Mutations in a nanobody designed against a Haloferacales CTP synthetase

The starting design was a 115-residue nanobody (VHH) that could not be placed in any reliable position on its target, CTP synthetase from Haloferacales. All structures and outcomes described here were predicted computationally, not measured by experiment.

Target sequence: MRAIVAGPDPEAIGEALEALGVAVERVDSPVFADALGEAGIEDADLFVLTDLAEGISVTLAKEANPDVRAVCYGDGELPESIAGTVDLVVDPSLLDAATVAEELVEELA

Starting nanobody sequence: QLQLVESGGGLVQAGGSMRLSCAASRNPYFNLMGWHRQAPGKQRELVAKIEDGIPNYADSVKGRFTISRDNTKNTVYLQMNSLKVEDTAVYYCAAKLAGFEREYWGQGTQVTVSS

Folding the sequences together gives this model.
């Protein structure tokens, strides 16, 4: 299982995924198509966006890999125009990174 | 990892009351919490659930059982009144996280109603 974690990761969801045996590639903001390609978006099972201001990156990820599971894990709101393209939006104040990582791995296994 | 723990079961006489509680070992927000029961030799059945604040009950318990939730404690309760011998079962807590299909289950608590 391969994941891309894009944006700052103060809740450590990347580490939580790695602890479950997921190969994690990290992409810093700003999240552009070239960076996603270099991180291996075309073969990724999971795309986790932590900086909701970079919401357009979900569209970019889905264009490169229509089968990728796109999850937003971060504070704030997504624009309505982007929210419909995201598979899951999770509020870190409601679900901690360990719980979310466990559920994502279980779902994709 | 994340576990549900039931409490409050035991022995009660018919016509009596009992309150079950269920708490998570961590405090994630569950959008669905509820109770199932399994009597000896029978299939597990839904007793009551609360989903996004809306309670639902099995016909066999309507008017006698009340499900409630304390969002500050992420705890679900089952108040059981006017208990009958037929209510004797192992009662299981179940919960789901919003956006995920996995169900979490407790190990169960025995409720025994004697005549």
């Amino acid at each position: 299982m391969r994941a891309i974690v894009a944006g700052p990761d103060p809740e450590a969801i990347g580490e939580a995924l790695e602890a479950l045996g997921v190969a994690v590639e990290r992409v810093d903001s700003p999240v552009f198509a070239d960076a996603l390609g270099e991180a291996g978006i075309e073969d990724a099972d999971l795309f986790v966006l932590t900086d909701l201001a970079e919401g357009i990156s979900v569209t970019l990820a889905k264009e490169a890999n229509p089968d990728v599971r796109a999850v937003c894990y971060g504070d704030g709101e997504l624009p309505e125009s982007i929210a419909g393209t995201v598979d899951l939006v999770v509020d870190p104040s409601l679900l901690d990174a360990a719980t979310v990582a466990e559920e994502l791995v279980e779902e994709l296994a | 990892q994340l576990q549900l723990v039931e409490s409050g079961g035991g022995l009660v006489q018919a016509g009596g009351s009992m309150r079950l509680s269920c708490a998570a070992s961590r405090n994630p927000y569950f959008n669905l919490m509820g109770w199932h029961r399994q009597a000896p030799g029978k299939q597990r059945e839904l007793v009551a659930k609360i989903e996004d604040g809306i309670p639902n009950y099995a016909d066999s318990v309507k008017g006698r059982f009340t499900i409630s939730r304390d969002n500050t404690k992420n705890t679900v309760y089952l108040q059981m009144n006017s208990l009958k011998v037929e209510d004797t079962a192992v009662y299981y807590c179940a919960a789901k996280l919003a956006g995920f299909e996995r169900e979490y289950w407790g190990q169960g608590t025995q409720v025994t109603v004697s005549s």

Residues are numbered sequentially along each chain, without an antibody numbering scheme. Each design was made from, and compared with, the best design up to that point, called the template.

Phe100Ile, in CDR3 of the nanobody, was disfavored by the calculation. The mutation exchanged an aromatic ring for a smaller, branched side chain. Neither version had a dependable binding mode, so contacts could not explain the difference, and Phe100 was kept.

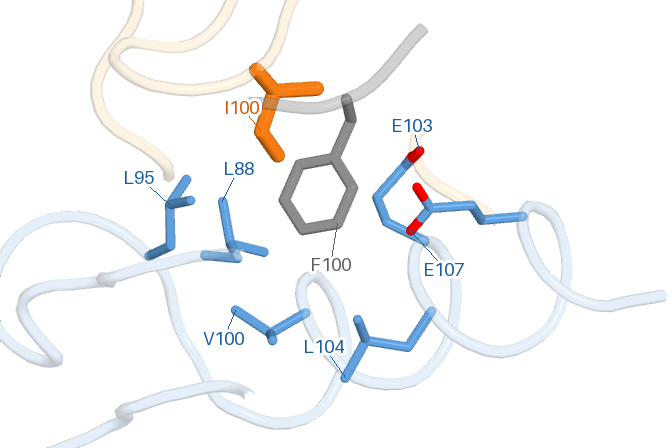
Phe100Ile with target Leu88, Leu95, Val100, Glu103, Leu104 and Glu107, showing the old side chain in gray, the new one in orange and target residues in blue. In every panel, a dashed line is a polar contact in that particular model; the text counts only contacts that most of the models share.

Pro28Asp, in CDR1, was predicted to stabilize the complex greatly. The previously unplaced nanobody now took up a defined position, with Asp28 resting against target Leu95 and Thr99 and hydrogen bonding to Thr99 and the backbone of Asp96. Here a target loop leads into a helix, a setting that often suits a short carboxylate, and aspartate probably supplied hydrogen bonds that a proline ring cannot make. This design became the template.

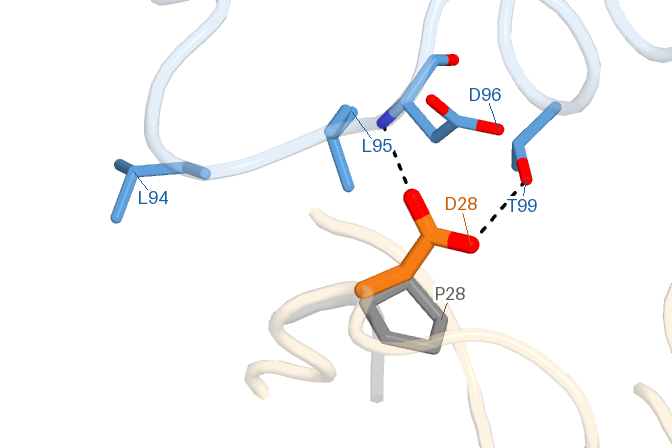
Pro28Asp with target Leu94, Leu95, Asp96 and Thr99.

With Asp28Val, predicted affinity decreased. Valine cannot reproduce the side-chain hydrogen bonds to target Asp96 and Thr99, and the model no longer settled on a binding mode. A nonpolar neighbor for target Leu95 was apparently no substitute, and Asp28 was retained.

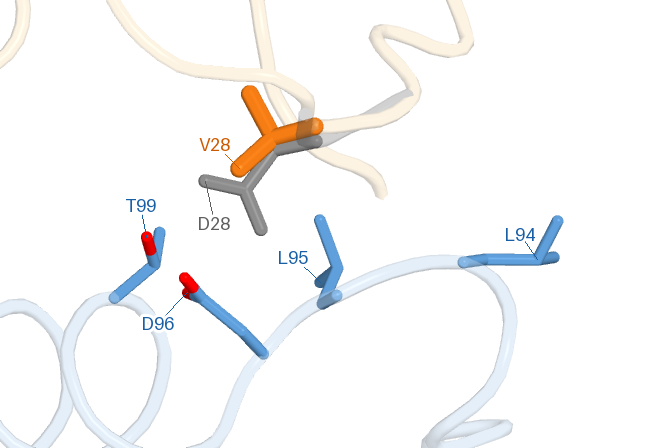
Asp28Val with target Leu94, Leu95, Asp96 and Thr99.

The CDR3 double mutation Leu97Ile/Gly99Asn outperformed the template in silico. Leu97 had touched target Leu95, Thr99 and Glu103, whereas Ile97 touched only Leu95, and nanobody Tyr104 lost its packing against target Glu103. Asn99, however, lay against Leu88 on a target strand, which glycine had only grazed. Either that added contact or a better fit of the β-branched isoleucine could have helped, but this design did not separate them. Both mutations were carried forward.

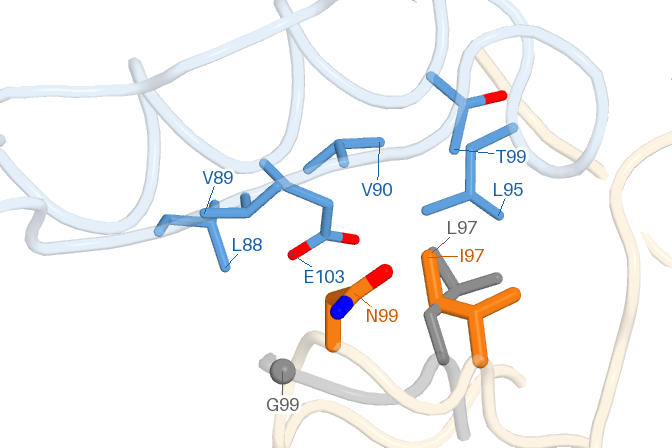
Leu97Ile/Gly99Asn with target Leu88, Val89, Val90, Leu95, Thr99 and Glu103.

Asp28Ser/Asn99Thr was predicted to bind much more weakly. In the template, Asp28 had bonded to target Asp96 and Thr99 while Asn99 met target Leu88, but the variant could not be positioned reliably. Loss of the carboxylate was a plausible cause, since serine is shorter and uncharged, although the threonine may also have contributed. Neither mutation was kept.

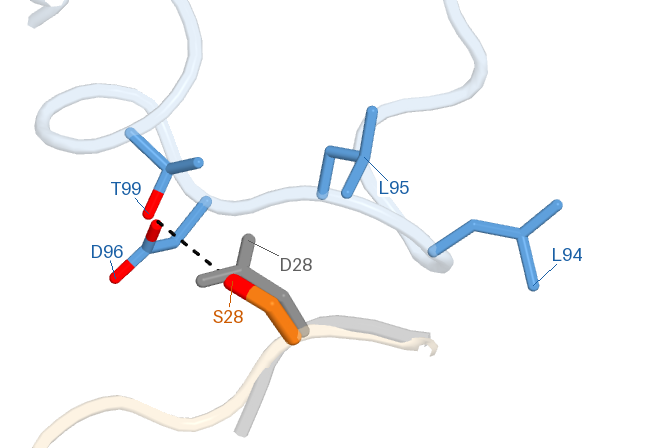
The Asp28Ser mutation with target Leu94, Leu95, Asp96 and Thr99.

Asp28Asn underperformed the template in silico. Asparagine preserved the packing against target Leu95 and Thr99 and both hydrogen bonds, although nanobody Arg26 no longer rested on target Asp96. Because the two side chains are nearly identical in shape, the result suggested that the negative charge mattered, perhaps by strengthening the hydrogen bonds. Aspartate stayed.

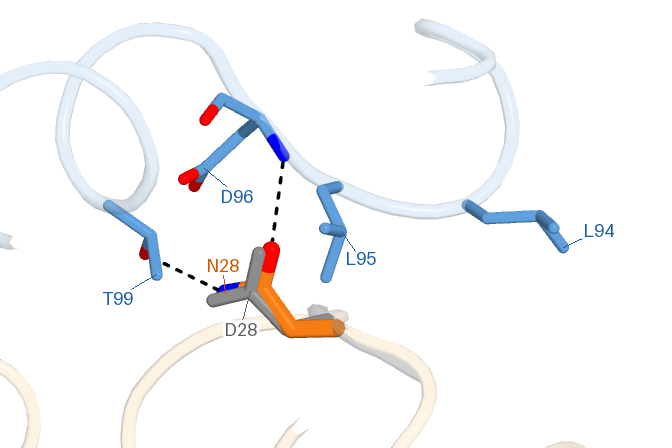
Asp28Asn with target Leu94, Leu95, Asp96 and Thr99.

The calculation strongly disfavored Phe100Gly. The phenyl ring had lain across target Leu88, Leu95 and Glu103, spanning strand, loop and helix, and without it no credible complex emerged. Glycine presumably left this surface uncovered and may also have loosened CDR3. The template was unchanged.

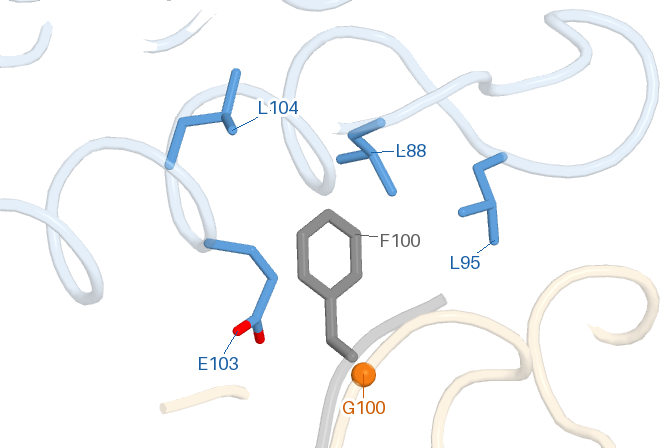
Phe100Gly laid onto the template's pose, with target Leu88, Leu95, Glu103 and Leu104.

With Asn99Ser, in CDR3, predicted affinity increased. Asparagine had packed against target Leu88, whereas serine only brushed Leu88 and Leu95, so the contacts did not account for the gain. A small polar residue may simply have been easier for the loop to accommodate. The design, now carrying Asp28, Ile97 and Ser99, became the template.

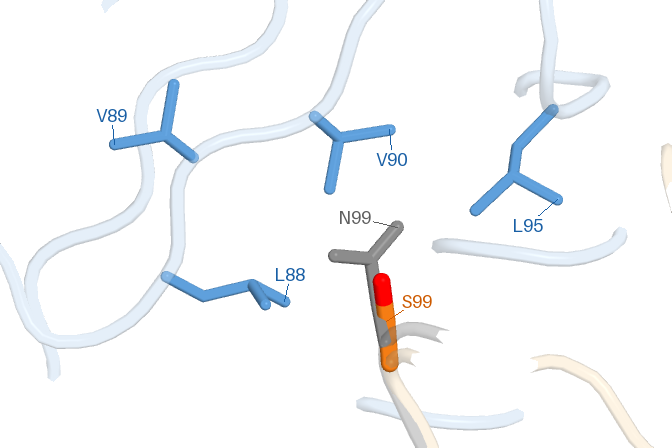
Asn99Ser with target Leu88, Val89, Val90 and Leu95.

Ile97Leu, which restored the starting residue, was predicted to destabilize the complex. Leucine reached target Thr99 and Glu103 as well as Leu95, and nanobody Phe100 and Tyr104 gained packing against target Val90 and Glu103, respectively. Meanwhile, the backbone hydrogen bond from nanobody Leu2 to target Glu102 disappeared, as did the contact of nanobody Arg26 with target Asp96. Extra packing around CDR3 thus seemed to come at the expense of other parts of the interface. Isoleucine, preferred at least alongside Ser99, was retained.

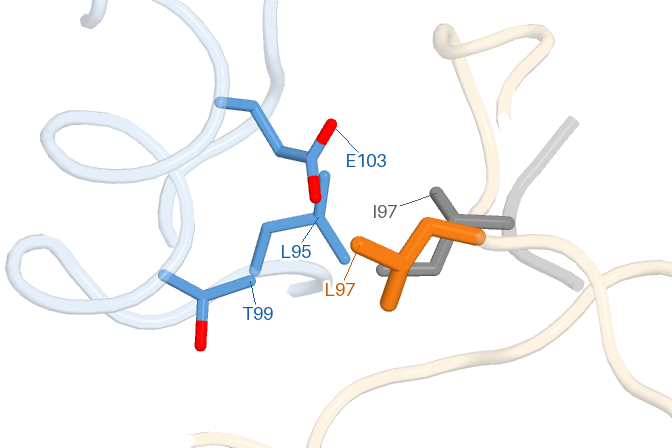
Ile97Leu with target Leu95, Thr99 and Glu103.

The Ala98Val design, altered at the next CDR3 position, was predicted to bind more weakly. Alanine had made no consistent contact, whereas valine met target Leu94 and Leu95, and nanobody Tyr104 gained packing against target Glu103. These additions did not explain the decline, though the bulkier side chain may have strained the loop. Ala98 remained.

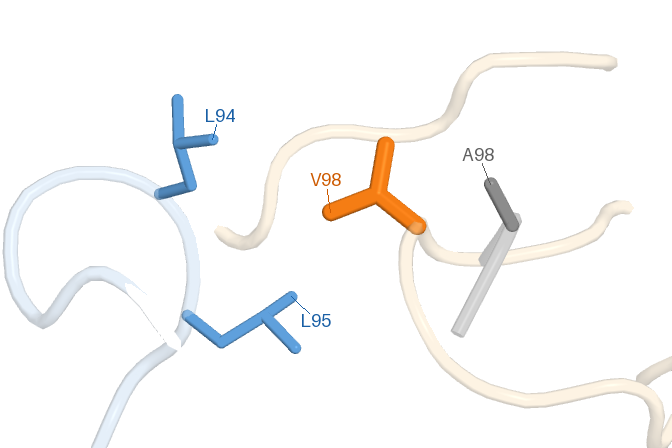
Ala98Val with target Leu94 and Leu95.

Arg102Tyr, in CDR3, caused a large decrease in predicted affinity. Arginine had lain against Glu103 on the target helix and formed a salt bridge with it, while the tyrosine variant had no well-defined placement. A neutral ring cannot replace that charge pairing, which probably mattered on a helix bearing Glu102, Glu103, Glu106 and Glu107. The mutation was dropped.

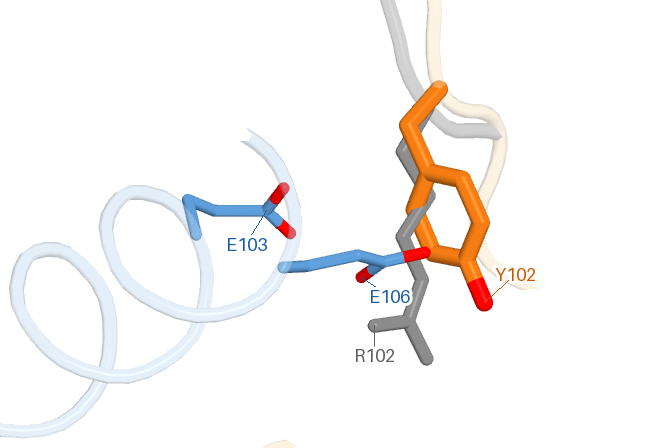
Arg102Tyr laid onto the template's pose, with target Glu103 and Glu106.

Asp28Leu was strongly disfavored by the calculation. Leucine branches at the same carbon as aspartate but has no polar atoms to offer target Thr99 or the Asp96 backbone, and the binding mode became uncertain. As with valine, hydrophobic bulk appeared unable to replace the hydrogen bonds, and the template stood.

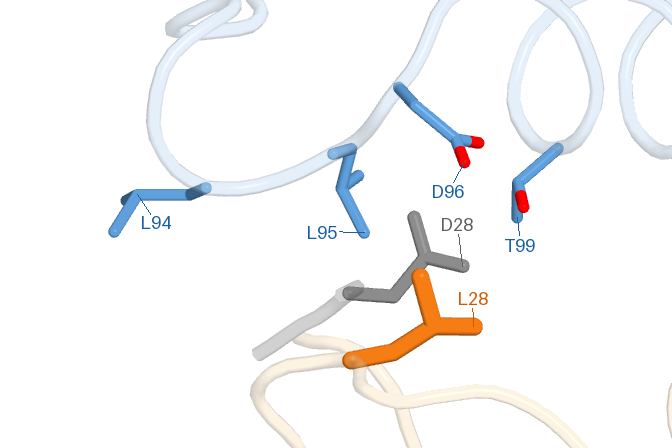
Asp28Leu with target Leu94, Leu95, Asp96 and Thr99.

Phe100Trp/Arg102Thr underperformed by a wide margin in silico. Phe100 had contacted target Leu88 and Glu103, and Arg102 had paired with that same glutamate, but the double mutant could not be placed with confidence. Removal of the positive charge may have been enough, given Arg102Tyr, so the effect of tryptophan alone remained unknown. Both mutations were discarded.

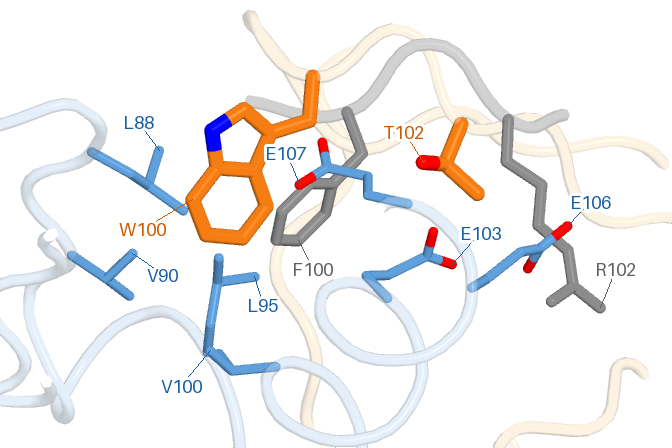
Phe100Trp/Arg102Thr laid onto the template's pose, with target Leu88, Val90, Leu95, Val100, Glu103, Glu106 and Glu107.

Asp28Glu was predicted to destabilize the complex severely. Glutamate kept both hydrogen bonds and the packing against target Leu95 and Thr99, but it also pressed against target Asp96, bringing two negative charges together. Nanobody Arg26 lost its contact with that same residue. The additional methylene group probably carried the carboxylate far enough to cause repulsion, and Asp28 was kept.

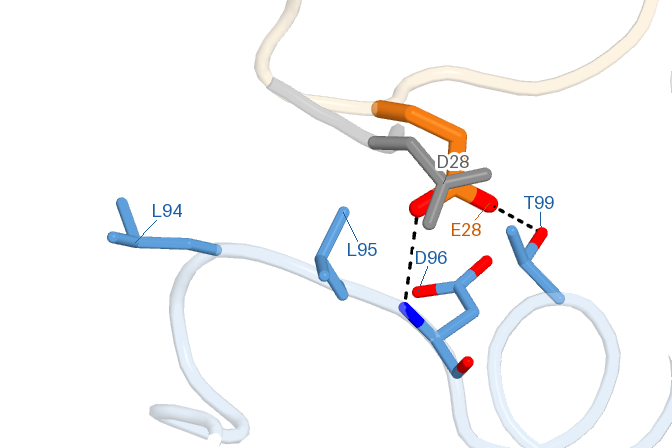
Asp28Glu with target Leu94, Leu95, Asp96 and Thr99.

With Tyr104Arg, at the end of CDR3, predicted affinity decreased sharply. A salt bridge to target Glu103 replaced the tyrosine's hydrogen bond, and nanobody Ile97 gained contact with that glutamate, but nanobody Arg102 stopped packing against it. The two arginines may have competed for one carboxylate while repelling each other. Tyr104 was retained.

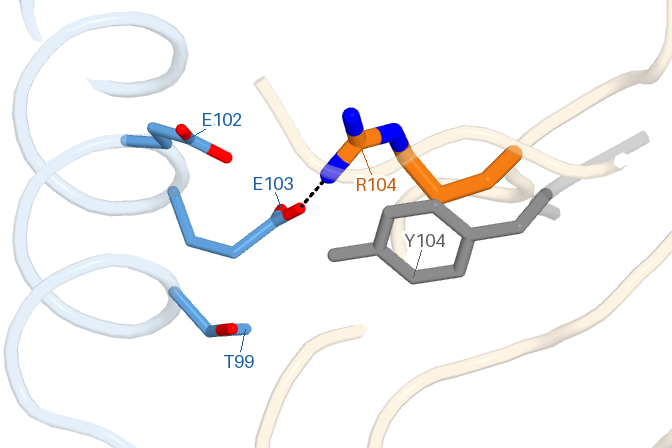
Tyr104Arg with target Thr99, Glu102 and Glu103.

The Phe100Lys design was predicted to bind far more weakly. The ring that had covered target Leu88 and Glu103 was gone, and no reliable arrangement of the two proteins was found. Despite the nearby target glutamates, a flexible, charged side chain appeared poorly suited to this partly nonpolar patch, and the mutation was not adopted.

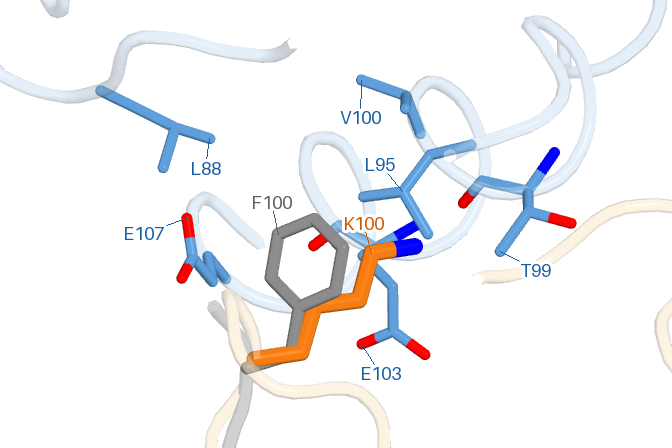
Phe100Lys laid onto the template's pose, with target Leu88, Leu95, Thr99, Val100, Glu103 and Glu107.

The best design overall differed from the start by Pro28Asp/Leu97Ile/Gly99Ser. It was predicted to bind far more tightly than the starting nanobody, and its interface was modelled with moderate confidence.

Final nanobody sequence: QLQLVESGGGLVQAGGSMRLSCAASRNDYFNLMGWHRQAPGKQRELVAKIEDGIPNYADSVKGRFTISRDNTKNTVYLQMNSLKVEDTAVYYCAAKIASFEREYWGQGTQVTVSS

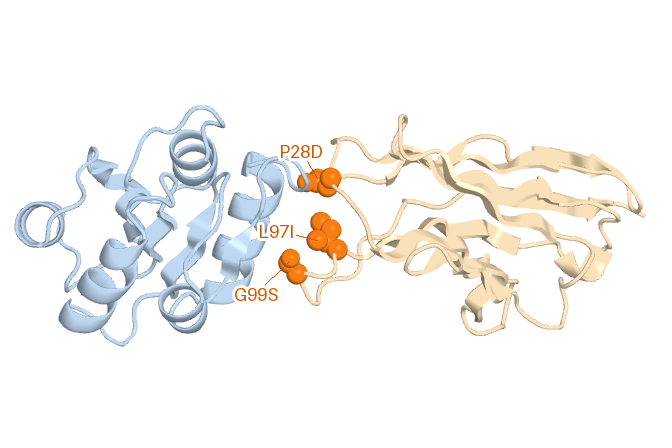
The whole final complex, with the target in pale blue, the nanobody in pale orange and the side chains changed by Pro28Asp/Leu97Ile/Gly99Ser as orange spheres.

Taken together, the predictions favored a binder that combined hydrogen bonds at the target's loop-to-helix junction, nonpolar cover for target Leu88 and Leu95, and polar partners for the acidic helix. Nanobody position 28 called for a short, negatively charged side chain, with aspartate bonding to target Thr99 and the Asp96 backbone. In CDR3, the preferred residues were Ile97 against target Leu95, aromatic Phe100 against target Leu88 and Glu103, and cationic Arg102 and hydrogen-bonding Tyr104 at that glutamate, with small Ala98 and Ser99 within the loop. The model also had nanobody Gln1, Leu2 and Arg26 engaging target Glu102, the last through a salt bridge, and nanobody Tyr29 pairing backbone to backbone with target Leu94, although these positions were never varied.

The calculations disfavored nonpolar, neutral or longer replacements for Asp28, loss of the ring at nanobody position 100 or the charge at 102, and a further arginine at 104. They also disfavored leucine at 97 and valine at 98, both of which added contacts yet lowered predicted affinity.